Substitutions in a nanobody designed against Aquitalea PagP

The surface that this nanobody covers on PagP, the lipid IV(A) palmitoyltransferase from Aquitalea, takes in the end of a helix, neighbouring strands and an aspartate-rich turn. The structures and every verdict on binding here come from computation, not experiment.

Target: MSAYTRFTTTLVLGSALSCLLSSPARADSWLETASNEVQHVWNDGTLDAYLPLNTYHMRWAYTKEKIAEFNENPWGFGLGRSLRDDNDNWHALYAMAFLDSHKKVEPIAGYAYTHPFVRLGEWRAEIGYTAFITSRTDTLHSFPFPGVLPLVGISYGNLTINSTYIPGGKGNGNVLFTFAHYHF

Starting nanobody: QVQLQQSGGGLVQAGGSLRLSCAASGRTFDIPYIGWFRQAPGKEREFVGGIYKSGSYTTYADSVRGRFTISRDDAKATVYLQMNSLKPEDTAVYYCATRDGSETNLRAPGPLIWGQGTQVTVSS

A model of the two together, with the target as the first chain:
């Protein structure tokens, strides 16, 4: 197993662990709030479909030889439920599976929230986050682990393109993942 | 297509109560969100509140929070606006509205399906 795979996995795991530790003293109140939000999106939201578009490995973070080894075509598909609140914030539950950088299947499920900081007609520019659980064949023998990542996006009506940045160090992370979703 | 038929309303003294009804027809009652708006004479139409399809989540404008309650009865395909502690400032034509499709934010751009309107007059 290469150092890239282990470091990329560790970075995502570390981010997830940091987010889990950020609110231990308020877990009962926070869990009730999270449960209510999940129930709201599930019961009151409607269907979304997700399509992974691209995995871009930052060229300043990797050698040409290593870039050539990576898969940047994250073929996959997802489904979910989402709604817009009265402030036009997007609340979503989703599940997706796609090919990772080494053409292995990576399932992911989570929650997403974005706020439109620009609105122009049916256009929105949005910023937010996703909190998720994922599994990778190169991490913990495929044992699931949590993560939190930032989201940005541009939407027109019911179609959205989102990107997230997965930070890293030398030879690991520093990946821009881009996906689309459509709200039915 | 969905059609909204309103009922209720009328004249009431300040401090009184009224219940407005908004019955949906046309297709099965699977509308993600139904909202209430009101328009006082000489003013723009303003959002009052709304309810999601589960019936468990409602939103309200600050001016009516605590006094108005929205509920739904899926068996009758009807949404209710219970107005308590009415004030003369609540005098307006009240409209229910929804969006054709899945959008739950009724204040976003795009066409709405409106009920016919119901006059509510609160005397001092």

Numbering is sequential along each chain, without an antibody numbering scheme. At the outset, CDR2 lies against target His40 and Asp44, CDR3 runs along target Arg84 to Asp88, and several parts of the binder converge on target Asp86. Each mutant is made from, and compared with, the best design so far, called the reference.

1. Y33R in CDR1 and T59E in CDR2 together improve predicted binding. Arg33 turns the tyrosine's hydrogen bond to target Asp86 into a salt bridge. Glu59 bonds to that aspartate's backbone but brings negative charge close to target Asp85 and Asp86. The salt bridge may outweigh this repulsion, though CDR3 also gains contacts with target Leu83 and Arg84. Both substitutions enter the reference.

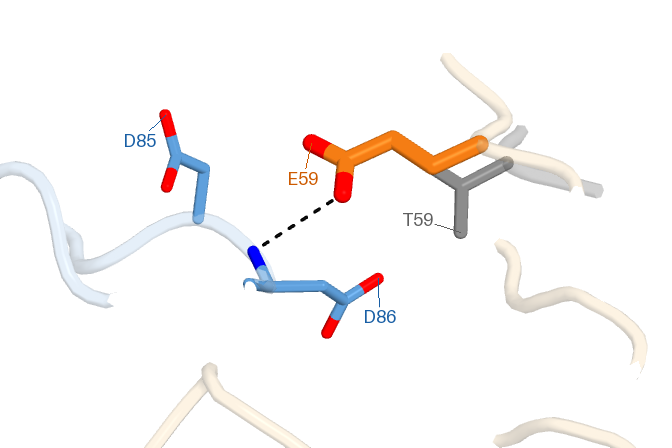
T59E beside target Asp85 and Asp86, with the old side chain gray, the new one orange and target residues blue. In every panel, a dashed line is a polar contact in that particular model; the discussion ignores those that don't recur across predictions.

2. R33Y with Y57L in CDR2 underperforms badly in silico. No reliable pose emerges. The pair removes the salt bridge and the Tyr57 side chain, which rests on target His40 and hydrogen-bonds to the backbone of target Asn36. Either loss could matter.

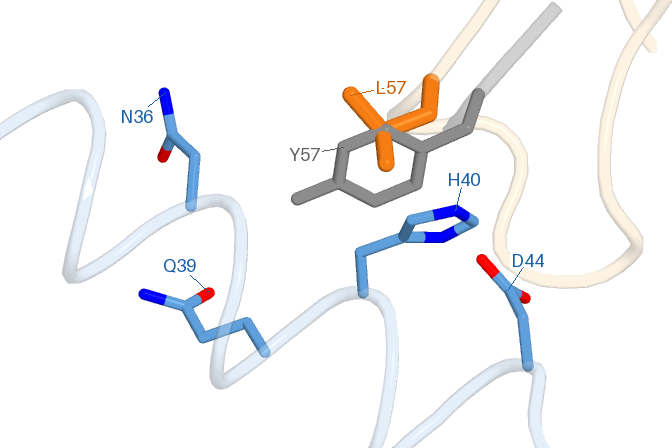
Y57L with target Asn36, Gln39, His40 and Asp44.

3. P32H, in CDR1, outperforms the reference in silico. Proline only grazes target Thr46, whereas the longer histidine packs against it, which probably explains the gain even though binder Lys53 stops packing on target Asp44. His32 is carried forward.

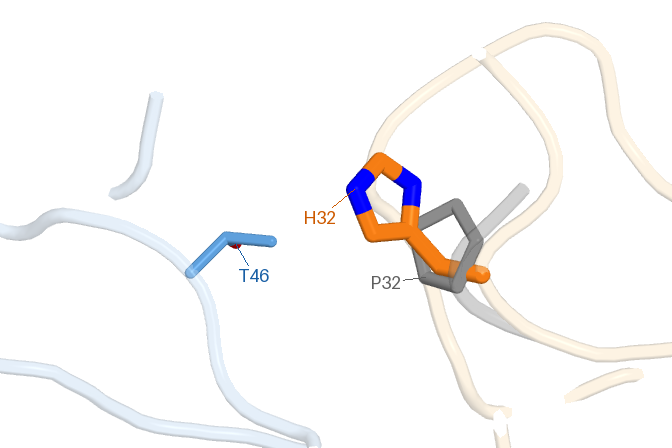
P32H next to target Thr46.

4. With S54T in CDR2 and S102L in CDR3, predicted binding is sharply reduced. Thr54 keeps serine's hydrogen bonds to target Asp44 and adds contact with target Asn43. Leu102 leaves target Thr46 and, lacking a hydroxyl, trades a hydrogen bond to the backbone of target Phe184 for packing. That looks the costlier change, but it is not tested alone.

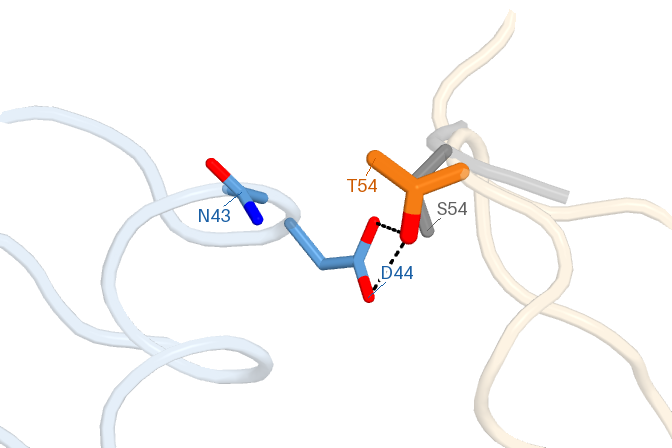
S54T with target Asn43 and Asp44.

5. N105L, in CDR3, greatly reduces predicted binding. Asn105 hydrogen-bonds to target Asp88 and to the backbone of target Arg84 and Asp85. Leucine is similar in size but makes none of these bonds, merely resting against target Asp86 and Asp88. The amide appears to suit this polar turn particularly well.

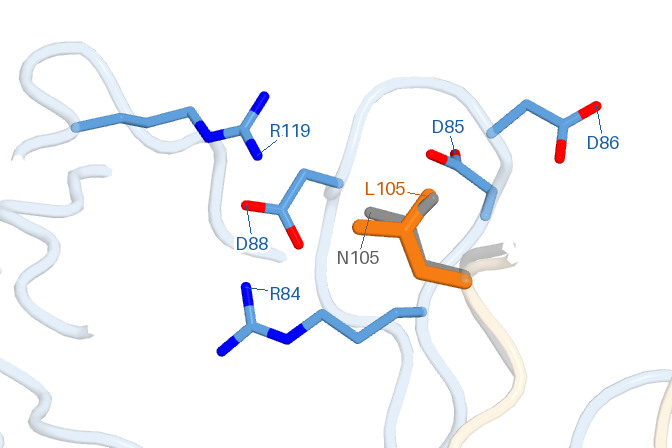
N105L with target Arg84, Asp85, Asp86 and Asp88.

6. The mutant carrying Y57R and N105R falls far below the reference in silico. Both arginines find salt bridges, Arg57 with target Glu37 and Arg105 with target Asp88. However, the bonds to the target backbone from both positions disappear, and Arg105 approaches the like charge of target Arg124. Charge pairing apparently does not repay these costs.

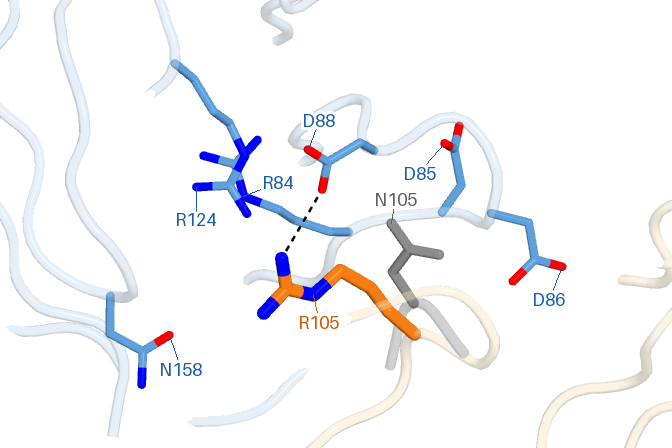
N105R with target Arg84, Asp88 and Arg124.

7. Predicted binding drops steeply with S102E and L106F, both in CDR3. Glu102 loses serine's hold on target Thr46 and Phe184, and the nanobody shifts. Phe106 gains a backbone hydrogen bond to target Asp86, but binder His32 and framework Phe47 lose their packing, so the disturbance extends beyond CDR3.

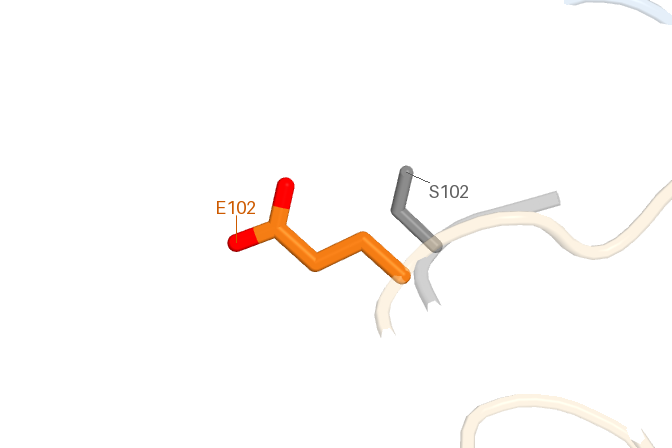
S102E, with the old binder laid onto the new pose and no target residue near enough to draw.

8. E59K combined with T104F in CDR3 underperforms by a wide margin in silico. Lysine ought to suit the aspartates near position 59, but phenylalanine replaces a small threonine that packs on target Leu83 and bonds to the backbone of target Arg84. Crowding is plausible, although without a trustworthy pose the cause stays open.

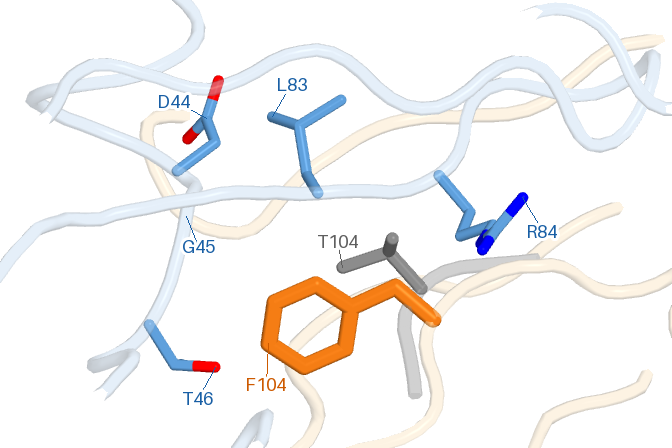
T104F with target Asp44, Thr46, Leu83 and Arg84.

9. R33H alone reduces predicted binding. The largely neutral histidine offers target Asp86 a hydrogen bond in place of the salt bridge, and binder Tyr52 and Thr104 lose their packing on target Leu83. This suggests that a full positive charge is useful at position 33.

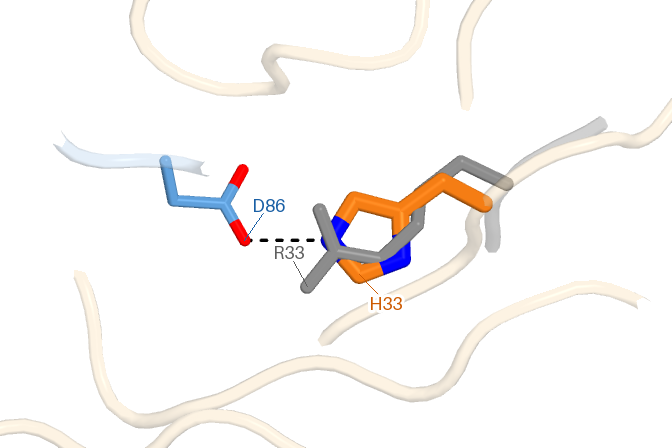
R33H beside target Asp86.

10. S54N and L106W leave predicted binding much reduced. Asn54 keeps the backbone bond to target Asp44, but its side chain bonds to the backbone of target Asn43 instead. Trp106, like leucine, hardly reaches target Asp86. Binder His32 also loses target Thr46, so the extra bulk may unsettle the fit.

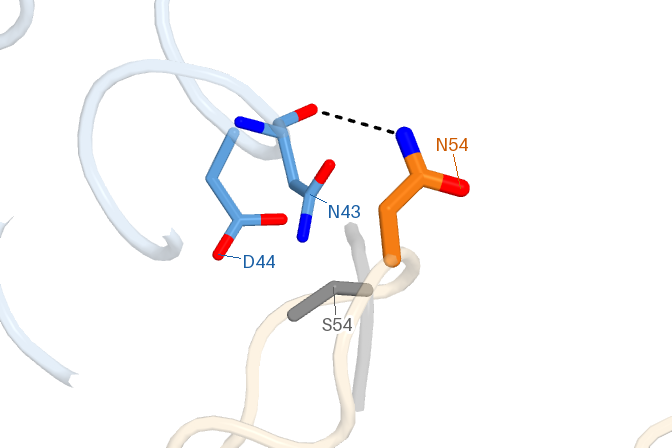
S54N with target Asn43 and Asp44.

11. For R33W with T104M, the result is severe underperformance in silico. The complex cannot be placed with confidence. Tryptophan cannot form the salt bridge to target Asp86, and methionine has no hydroxyl for the backbone of target Arg84, so either or both may be responsible.

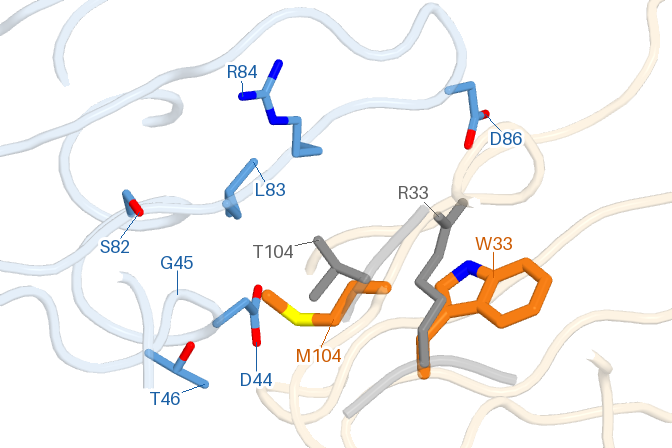
T104M and R33W with target Leu83, Arg84 and Asp86.

12. L106I leaves predicted binding essentially unchanged. Position 106 goes from brushing target Asp86 to bonding with it through the backbone, while binder Phe47 and Tyr52 each lose a packing contact. These effects may cancel, and the reference keeps leucine.

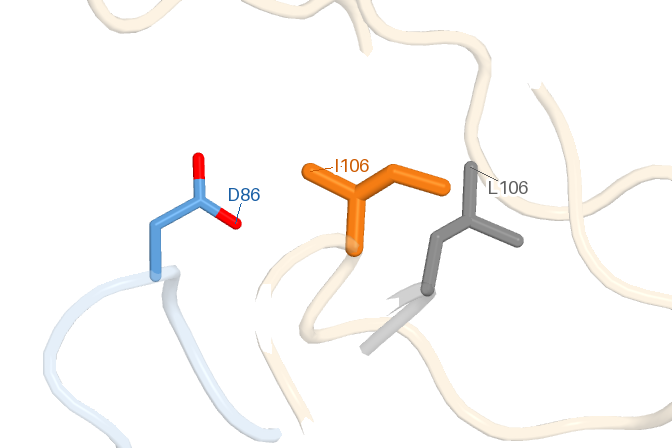
L106I beside target Asp86.

13. Pairing T104D with N105K reduces predicted binding drastically. No dependable pose is found. Charged side chains replace two neutral ones that hydrogen-bond along target Arg84 to Asp88, and aspartate would be a poor neighbour for the hydrophobic target Leu83.

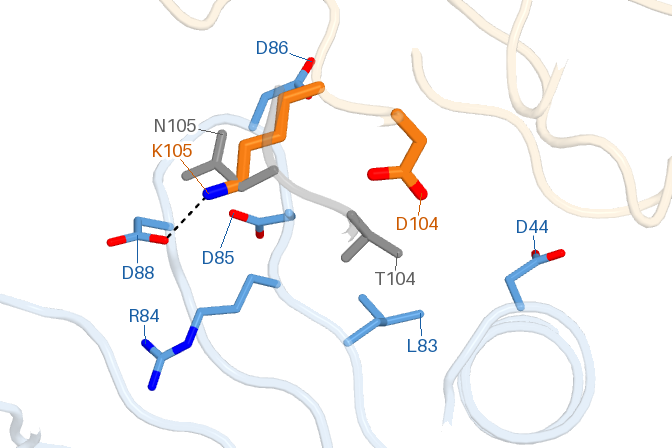
N105K and T104D with target Leu83, Arg84, Asp85 and Asp88.

14. H32M with R33K performs about as well as the reference in silico. Met32 keeps the packing on target Thr46 and also reaches target Asp44, while Lys33 preserves the salt bridge to target Asp86. Reach at 32 and charge at 33 seem to matter more than exact identity. Neither substitution is retained.

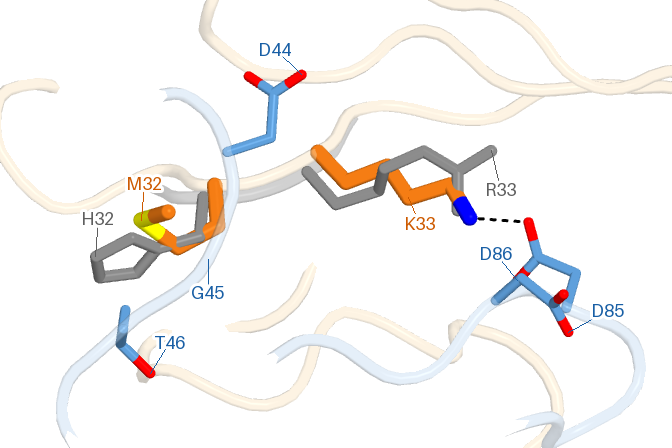
H32M and R33K with target Asp44, Thr46 and Asp86.

15. Predicted binding is improved by S56K and E59T, both in CDR2. Restoring threonine removes a negative charge beside target Asp85 and Asp86 and recovers the original hydrogen bond to Asp86. Lys56, like serine before it, makes no lasting contact, though it could help electrostatically from a distance. The two effects cannot be separated, and both substitutions join the reference.

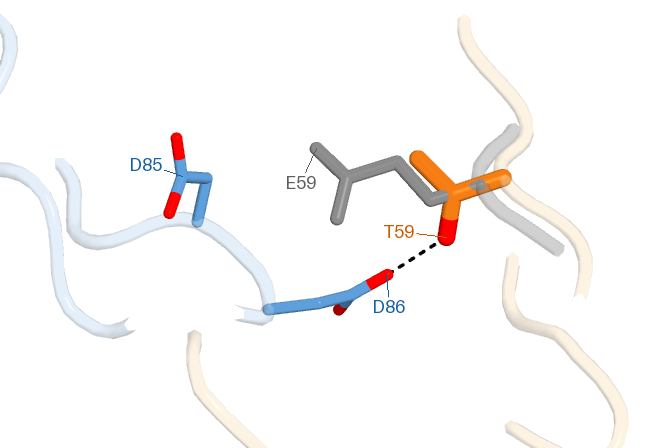
E59T beside target Asp85 and Asp86.

16. S54R plus T104D underperforms heavily in silico. Arg54 gives up the hydrogen bonds to target Asp44 and sits near the positive target Arg81. Asp104 abandons target Leu83 and Arg84, ending up just within reach of target Asp44. Binder His32 and Ser102 lose their contacts too.

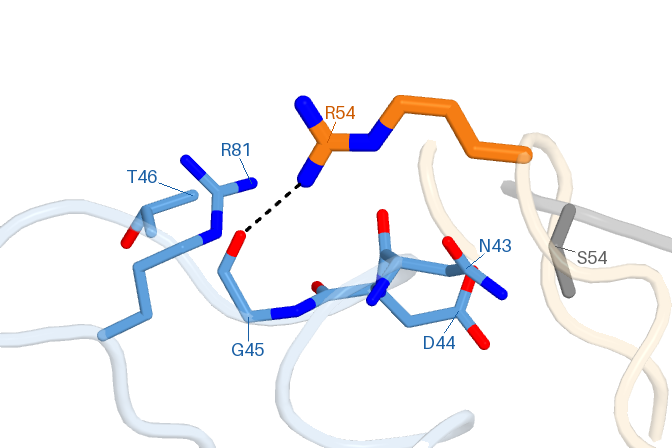
S54R with target Asn43, Asp44 and Arg81.

17. Y57S together with S102D brings a large reduction in predicted binding. Ser57 stays against target His40 and gains hydrogen bonds to it and to target Asp44. Asp102 still touches target Thr46 but loses the bond to the backbone of target Phe184. That loss, or removal of the aromatic ring, may outweigh the new bonds.

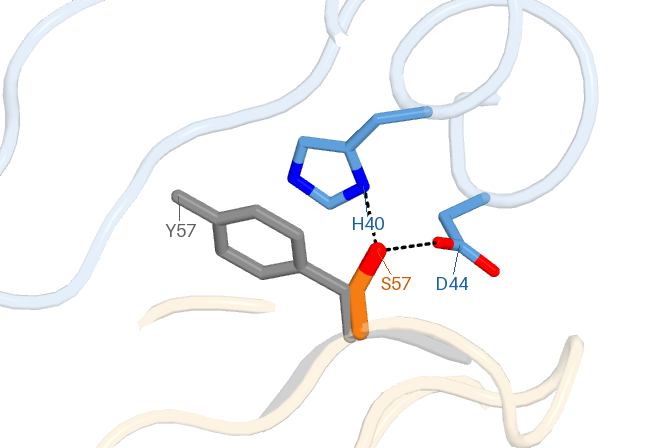
Y57S with target His40 and Asp44.

18. With T104A and R107V, both in CDR3, predicted binding is strongly reduced. Alanine keeps neither the packing on target Leu83 nor the bond to target Arg84. Val107 packs on target Asp86, which arginine only skims, but removes a positive charge near the acidic turn. Either change could contribute.

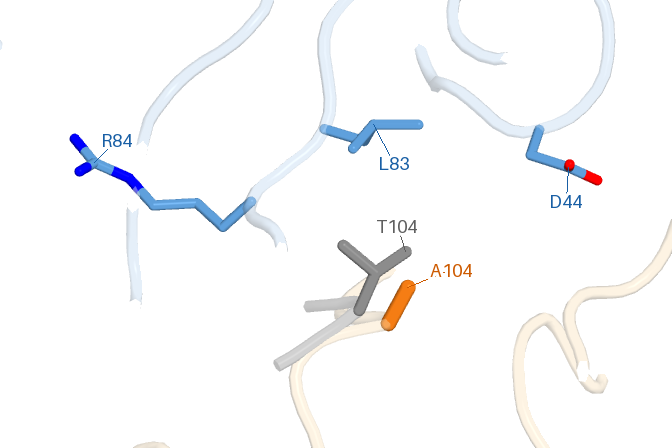
T104A with target Asp44, Leu83 and Arg84.

The best design is mutant 15, which carries P32H, Y33R and S56K, with position 59 back at threonine. It far outperforms the starting nanobody in silico, and its interface is predicted with confidence.

Final nanobody: QVQLQQSGGGLVQAGGSLRLSCAASGRTFDIHRIGWFRQAPGKEREFVGGIYKSGKYTTYADSVRGRFTISRDDAKATVYLQMNSLKPEDTAVYYCATRDGSETNLRAPGPLIWGQGTQVTVSS

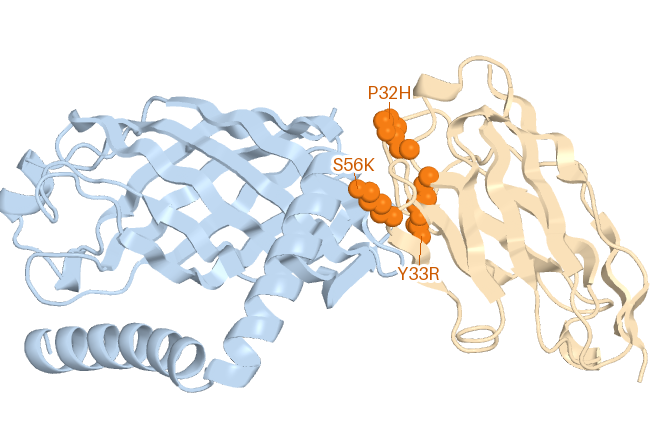
The final complex, with the target pale blue, the binder pale orange and side chains that differ from the start as orange spheres.

Around target Asp86, the predictions favor a positive side chain at binder position 33, arginine or apparently lysine, with neutral threonine at 59 and Phe47 packing alongside. At 32 they favor a side chain long enough to reach target Thr46, such as histidine or methionine.

Elsewhere they favor keeping compact, neutral hydrogen-bonding residues: Asn105 at the acidic turn, Thr104 against target Leu83 and Arg84, Ser102 at target Phe184 and Ser54 at target Asp44. Binder Tyr52 and Tyr57 supply aromatic packing on target His40. The case is most direct for Asn105, since positions 54, 57, 102 and 104 change only in double mutants.

The predictions argue against a neutral residue at 33, probably against an acid at 59, and against replacing those compact polar residues with hydrophobic or charged ones, even where a new salt bridge is on offer.